# Shaping a minibinder for a TonB family protein

The target, a TonB family protein from Pistricoccus aurantiacus: MQPHDEPLRDSLTRAARDRYIADWTRRVEDIGNRRYPAPAHLAGQLRIRVVIRPDGQLAQAEVIQSSGHPELDRAALNAVEAAAPYRPFDQGLAGLERLEFTRTWRFGKGNNFGVH

The starting binder, 77 residues long: MRLVIRAPKPFPAEKIQEIREKYAEKYPRSRYEEYEDGGSIYFYLRSEEDLEKVLEEFRELGIDFWYMVSEDDLEEQ

Structure prediction before any mutation:
């Protein structure tokens, strides 16, 4: 049964973008966690703007809000660059010339360190 | 939001599994990876309140750990 043609297509396109970005985020974080771990003693928050082409190539990655620690910022950029290329756009994204989004990461320490 | 907790050895896998099971009804997608030198635990949480609760669970284990949170700030335009 077809629903009415309100902005359903816009909702489906947004859902496809959200899933792609969620999968992208998991891939980048897994690579960063394993290959470019942030220094365990540093905490902060950073934001990156990312542009991806339909073929999955990374067009741009830019720290737009620094964590205040160059090592954290560099580790995040390293992970994004190393995770490229990403999977090509699927049918849900077939009309897009590019995908542009931001991601925010917070880093923190769990316990007191240095006293044992 | 996605929470990644990373801890070195000794890695209390049984206690960590208990935490995952405690939250499994609300958050069934958690993942657990164990390595030679430690492990990582992943949660997909929907609120800051639950983030704080999970972090406190790990603090009460008394293990050394580090964490990362990625927040969904998708599409502002």
């Amino acid at each position: 049964m077809q629903p009415h043609d309100e902005p359903l297509r816009d909702s489906l396109t947004r859902a496809a973008r959200d899933r792609y970005i969620a999968d992208w985020t998991r891939r980048v974080e897994d690579i960063g966690n394993r290959r470019y771990p942030a220094p365990a003693h540093l905490a902060g928050q950073l934001r990156i703007r990312v542009v991806i082409r339909p073929d999955g190539q990374l067009a741009q990655a830019e720290v737009i809000q620094s964590s205040g620690h160059p090592e954290l910022d560099r580790a995040a950029l390293n992970a994004v660059e190393a995770a490229a290329p990403y999977r090509p756009f699927d049918q849900g994204l077939a009309g897009l010339e590019r995908l542009e989004f931001t991601r925010t990461w917070r880093f923190g320490k769990g316990n007191n360190f240095g006293v044992h | 939001m996605r929470l990644v907790i990373r801890a070195p050895k000794p890695f209390p896998a049984e206690k960590i599994q208990e935490i995952r099971e405690k939250y499994a009804e609300k958050y069934p997608r958690s993942r657990y990876e164990e390595y030679e030198d430690g492990g990582s635990i992943y949660f997909y949480l929907r609120s800051e309140e639950d983030l704080e609760k999970v972090l406190e669970e790990f603090r009460e284990l008394g293990i050394d750990f580090w964490y990362m949170v990625s927040e969904d700030d998708l599409e502002e335009q």

The site combines a target helix carrying Thr25, Arg26, Glu29, Asp30, Asn33 and Arg34 with a target strand running from Thr102 to Lys109. The binder's fourth strand pairs with that strand, backbone to backbone, while the rest of its sheet faces the helix. All structures and binding effects here are model predictions, so experiments might show something different.

## Step 1: R29H, E33R, V69A, E75D

Do these mutations improve the fit to the target? No, predicted binding worsens.

Binder Val69 pairs with the backbone of target Arg106, while the other three positions make little or no contact. The variant cannot be placed reliably, so contacts do not explain the loss.

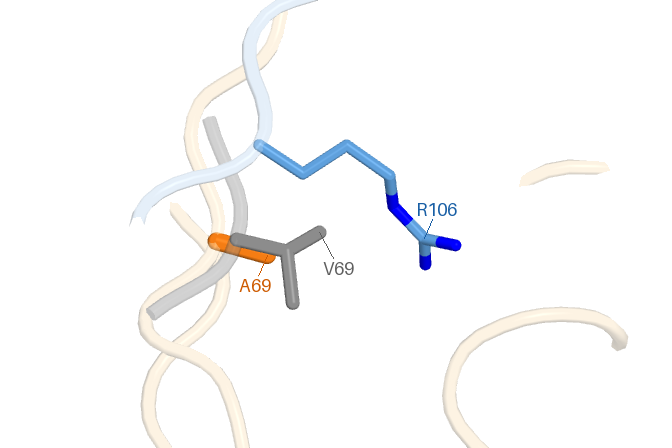
V69A beside target Arg106, with the old side chain gray, the new one orange and the target blue. In every panel, a dashed line is a polar contact in that particular model; a bond that most other predictions lack is treated as absent in the text.

## Step 2: V4T, Y35F

Does this variant retain less affinity than the starting design? Yes, it is predicted to retain less.

Binder Val4 and Tyr35 only graze the target helix around Asn33. The variant's position is uncertain, and neither mutation can be singled out.

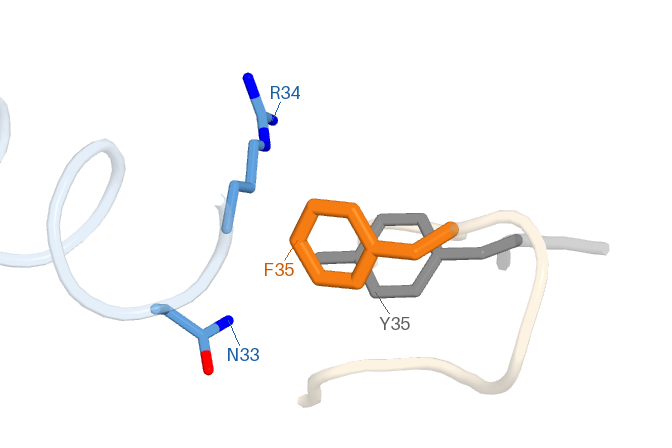
Y35F near target Asn33 and Arg34, with the variant laid onto the earlier design's pose.

## Step 3: Y44E, V69I, S70I

Does this variant bind more tightly than the starting design? Yes, it is predicted to, and becomes the best design so far.

Binder Ser70 hydrogen-bonds to target Glu29, whereas Ile70 nestles among target Thr25, Glu29, Arg103 and Trp105. Binder Ile69 keeps the backbone bond to target Arg106 and adds packing against it. Binder Glu44, like the tyrosine, only brushes target Arg26. Filling the space between helix and strand plausibly helps, though no mutation is tested alone.

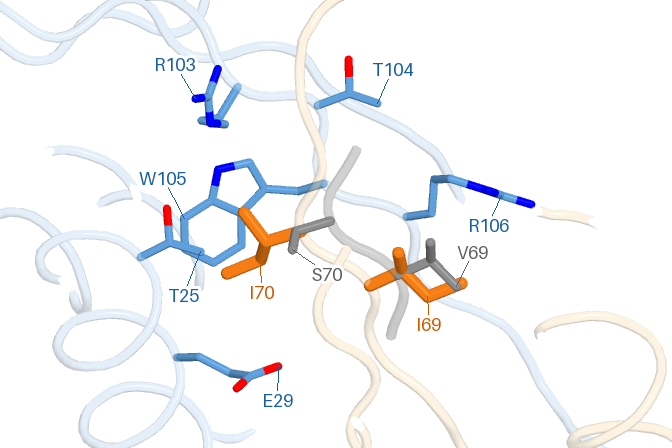
S70I and V69I among target Thr25, Glu29, Arg103, Trp105 and Arg106.

## Step 4: E33Q

Is E33Q neutral for binding? Yes, roughly neutral in the prediction, and it is not kept.

Binder Glu33 forms a salt bridge with target Arg34, and glutamine substitutes a hydrogen bond. An uncharged polar partner apparently serves about as well.

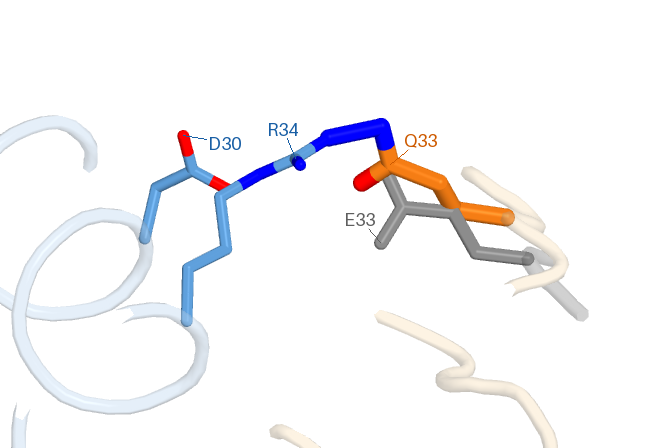
E33Q beside target Asp30 and Arg34.

## Step 5: L51W, Y67D

What do these mutations do to affinity? They sharply reduce it in the model.

Binder Tyr67 pairs with target Gly108 and lies against it and Lys109, while binder Leu51 skims target Arg106. No reliable pose emerges for the variant. Losing the ring's packing or accommodating a bulky tryptophan could each be responsible.

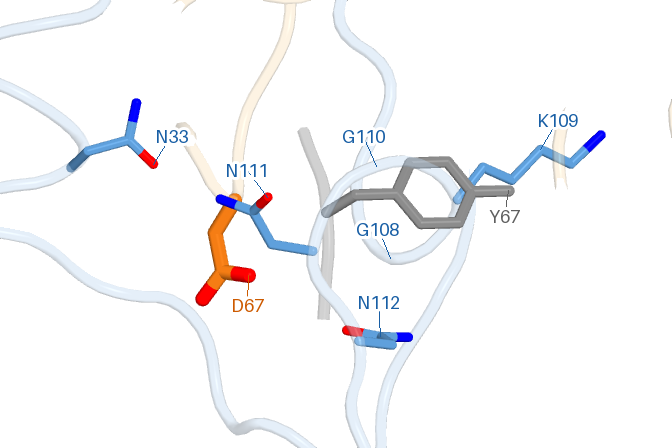
Y67D near target Gly108, Lys109 and Gly110.

## Step 6: Y42F, I63V, Y67F, I70M

Does binding drop with this variant? Yes, predicted binding drops.

Lacking a hydroxyl, binder Phe42 touches target Asn33 but loses the hydrogen bond to it. Binder position 63 also loses its backbone bond to target Asn111, while binder Phe67 and Met70 keep their predecessors' partners. The lost bonds may account for the drop.

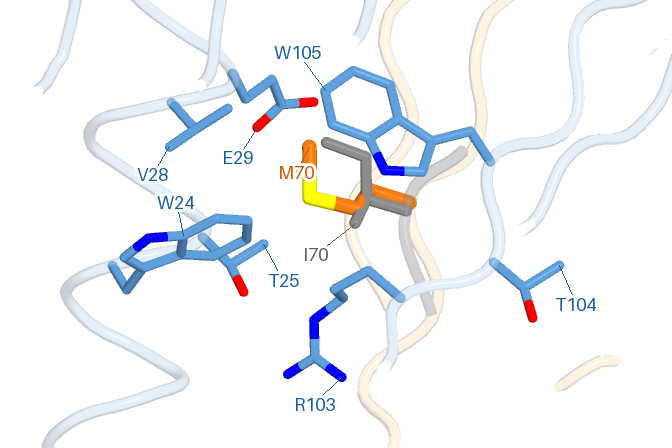
I70M among target Thr25, Glu29, Arg103 and Trp105.

## Step 7: E71A, E76L

Do these mutations improve complementarity? Yes, modelled binding improves, and both are carried forward.

Binder Ala71 keeps the backbone bond to target Thr104 but gives up glutamate's packing there and its salt bridge to target Arg106. Binder position 76 trades a salt bridge with target Arg17 for leucine packing against Thr104. Exposed salt bridges are often worth little, so the nonpolar contact may outweigh them.

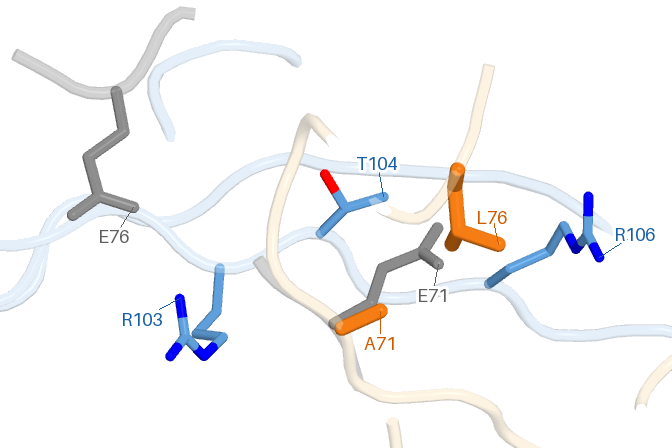
E76L and E71A near target Arg103, Thr104 and Arg106, with the old binder laid onto the new pose.

## Step 8: I69W

Does I69W retain less affinity than the best design so far? Yes, far less by prediction.

Binder Trp69 keeps both the backbone bond and the packing with target Arg106, while binder Arg2 loses touch with target Thr25. These contacts hardly explain so large a loss, though the big ring may fit poorly.

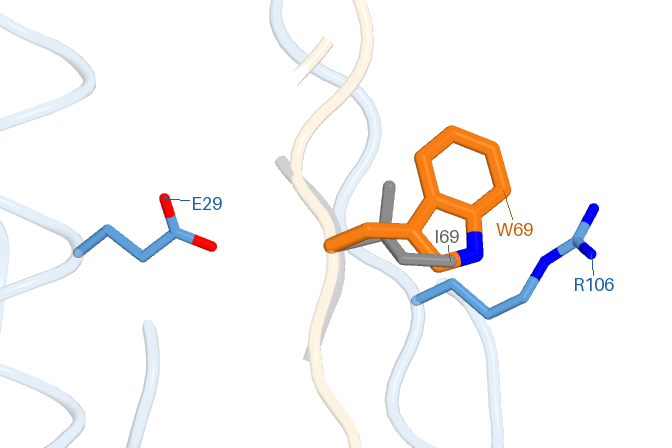
I69W with target Glu29 and Arg106.

## Step 9: R2M, E44I, D64A, I70F

Does this variant bind more tightly than the best design so far? No, it is predicted to bind far less tightly.

Beforehand, binder Arg2 and Glu44 form salt bridges with target Glu29 and Arg26 respectively, and binder Asp64 has no lasting contact. The variant cannot be positioned with confidence. Nonpolar replacements cannot make those bridges, and phenylalanine may overfill the space held by binder Ile70.

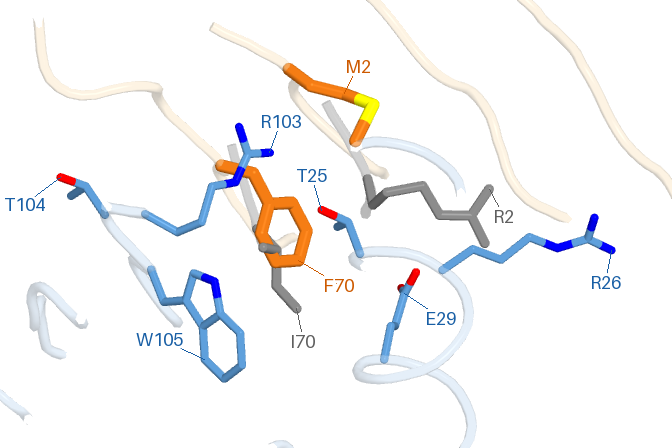
I70F and R2M near target Thr25, Arg26, Glu29 and Trp105.

## Step 10: R6K, Y42F, E44Q, L51I

Is this set neutral for binding? No, it is predicted to be detrimental.

Binder Arg6 hydrogen-bonds to both the backbone and side chain of target Asn33, and Lys6 keeps only the backbone bond. Binder Phe42 also loses its bond to Asn33, binder Gln44 loses the bridge to target Arg26, and binder Ile51 makes no steady contact. A thinner polar network along the helix is a likely cause.

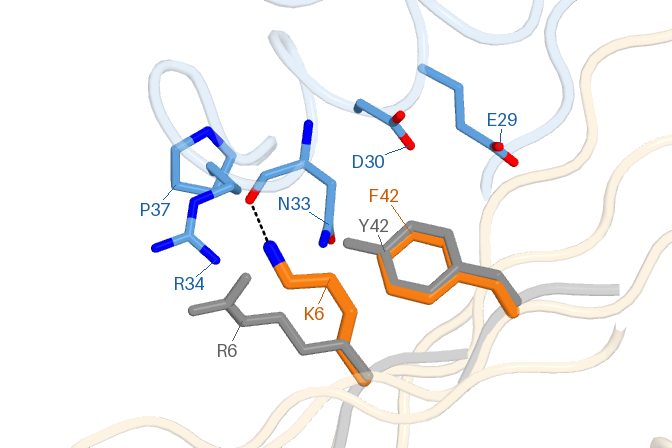
Y42F and R6K around target Glu29, Asn33 and Arg34.

## Step 11: R2K, R31I, R59D, Y67F

What happens to affinity with these mutations? Computed affinity falls steeply.

Binder positions 2 and 31 lose salt bridges to target Glu29 and Asp30 respectively, and binder Ser40 and Tyr42 lose hydrogen bonds to target Asn33. Binder Phe67 preserves tyrosine's contacts, and binder Asp59 merely grazes the target loop. Again, the combined polar losses may be responsible.

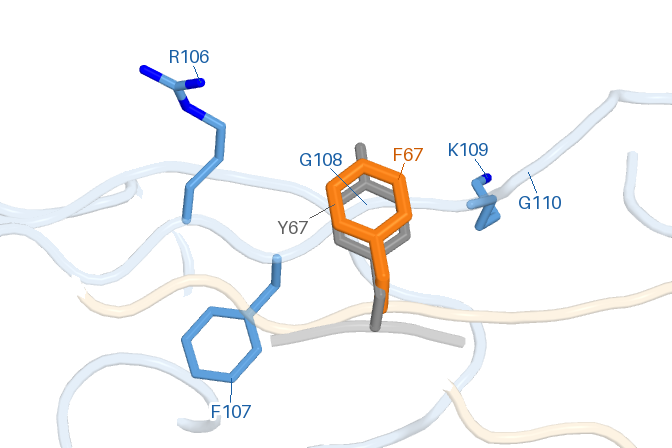
Y67F alongside target Arg106 through Gly110.

## Step 12: A71D

Does binding drop with A71D? Yes, it drops in the model.

Binder Asp71 keeps the backbone bond to target Thr104, but binder Leu76 no longer rests against that threonine. Contacts gained elsewhere do not compensate, suggesting that alanine leaves room for useful leucine packing.

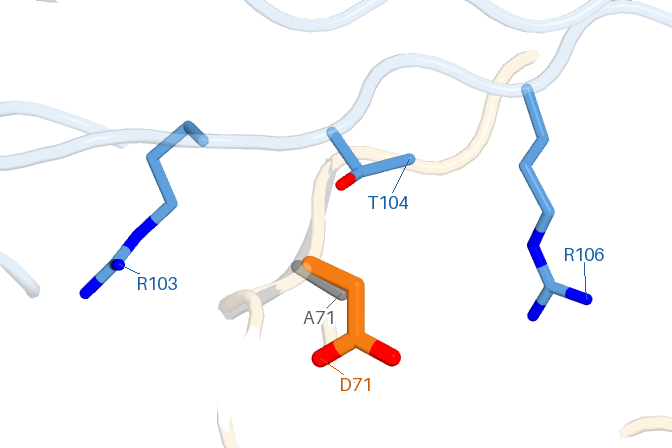
A71D beside target Arg103, Thr104 and Arg106.

## Step 13: R6H, E33S, L51Y, Y67W

Do these mutations make the interface more complementary? No, predicted binding worsens greatly.

Binder Trp67 spreads across target Arg106 through Lys109, and binder Tyr51 stays marginal. However, binder His6 loses the hydrogen bonds to target Asn33, binder Ser33 loses the bridge to target Arg34, and binder Ile69 stops packing against Arg106. The broader aromatic contact seemingly cannot offset these losses.

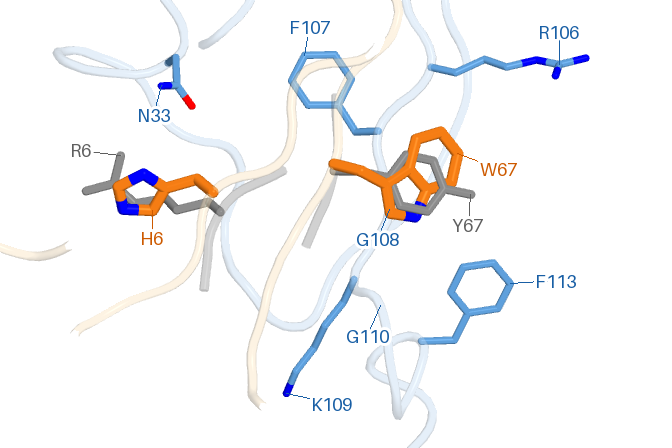
Y67W and R6H with target Asn33 and Arg106 through Gly110.

## Step 14: V4T

Does V4T retain less affinity than the best design so far? No, it is predicted to hold more, and it is kept.

Binder Val4 lies against target Glu29 and Asn33. Threonine, similar in shape, still touches Asn33 and hydrogen-bonds to Glu29, which probably explains the gain. The loss in step 2 may therefore reflect its pairing with Y35F in that earlier design.

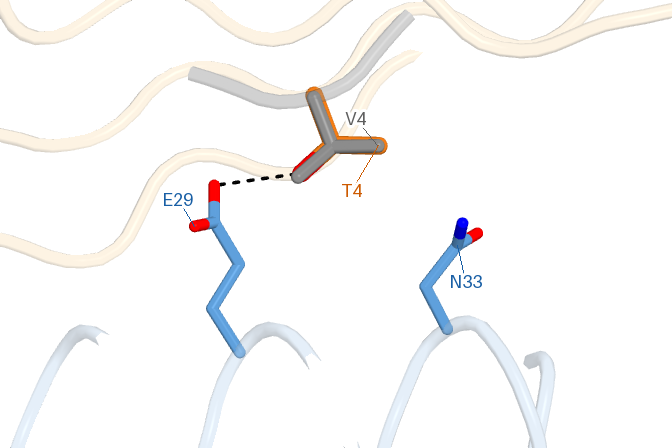
V4T beside target Glu29 and Asn33.

## Step 15: R29H

Does R29H bind more tightly than the best design so far? No, about as tightly by prediction, and it is not adopted here.

Neither side chain at this binder loop position makes steady contact with the target, which fits the result.

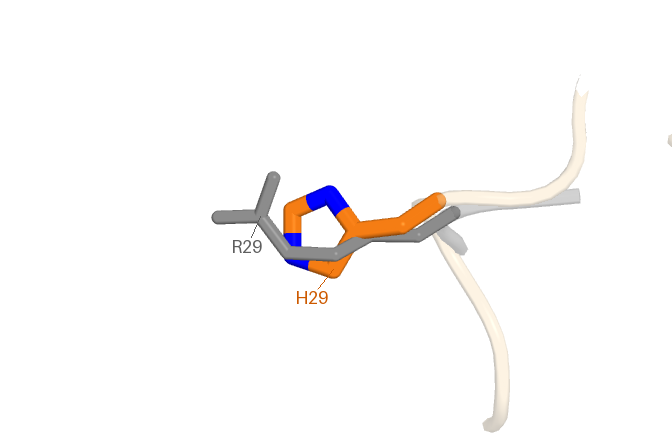
R29H, with no target residue close enough to draw.

## Step 16: R2H, R29H, Y35F, W66V

Is this set neutral for binding? No, it is predicted to be beneficial, and all four mutations stay.

Binder His2 touches only target Thr25, giving up arginine's bridge to target Glu29 but also its like-charge encounter with target Arg26. Binder Glu44 regains its bridge to Arg26, lost in step 14, while binder Tyr42 lets go of target Asn33. Binder Val66 still meets target Ala40, and binder His29 and Phe35 are peripheral. Relieving repulsion near Arg26 may help, but that effect is not isolated.

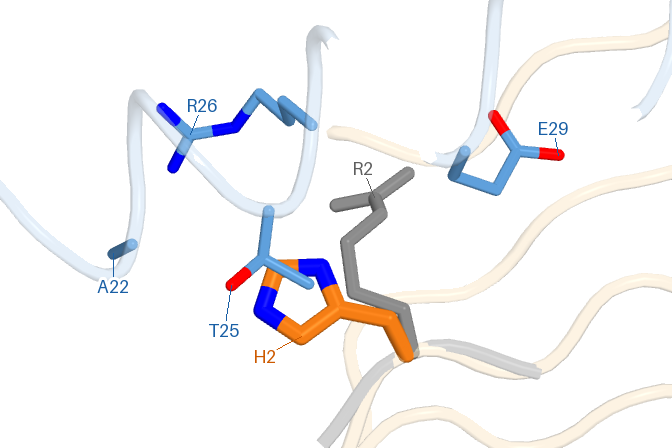
R2H near target Ala22, Thr25, Arg26 and Glu29.

## What does this target want from a binder?

Step 16 gives the best design overall, predicted to bind far better than the start: MHLTIRAPKPFPAEKIQEIREKYAEKYPHSRYEEFEDGGSIYFELRSEEDLEKVLEEFRELGIDFVYMIIADDLELQ

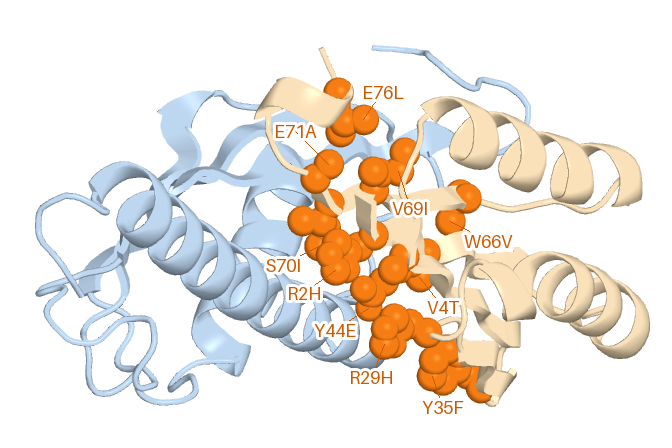
The final complex, with the target pale blue, the binder pale orange and side chains that differ from the start as orange spheres.

The predictions favor a binder edge whose positions 65, 67, 69 and 71 pair with the backbone of target Gly110, Gly108, Arg106 and Thr104. Around it, they favor medium-sized nonpolar side chains: binder Ile69 against target Arg106, binder Ile70 between helix and strand, and binder Leu76 on target Thr104, with a small Ala71 nearby. Binder Tyr67 stays, though its replacements are never tested alone.

Facing the helix, they favor polar partners: binder Thr4 for target Glu29, binder Arg6 for target Asn33, binder Glu44 for target Arg26, and glutamate or glutamine at binder position 33 for target Arg34.

They disfavor tryptophan at binder position 69, aspartate at 71, and most sets of mutations that strip several polar bonds from the helix. More tentatively, they favor keeping positive charge away from target Arg26.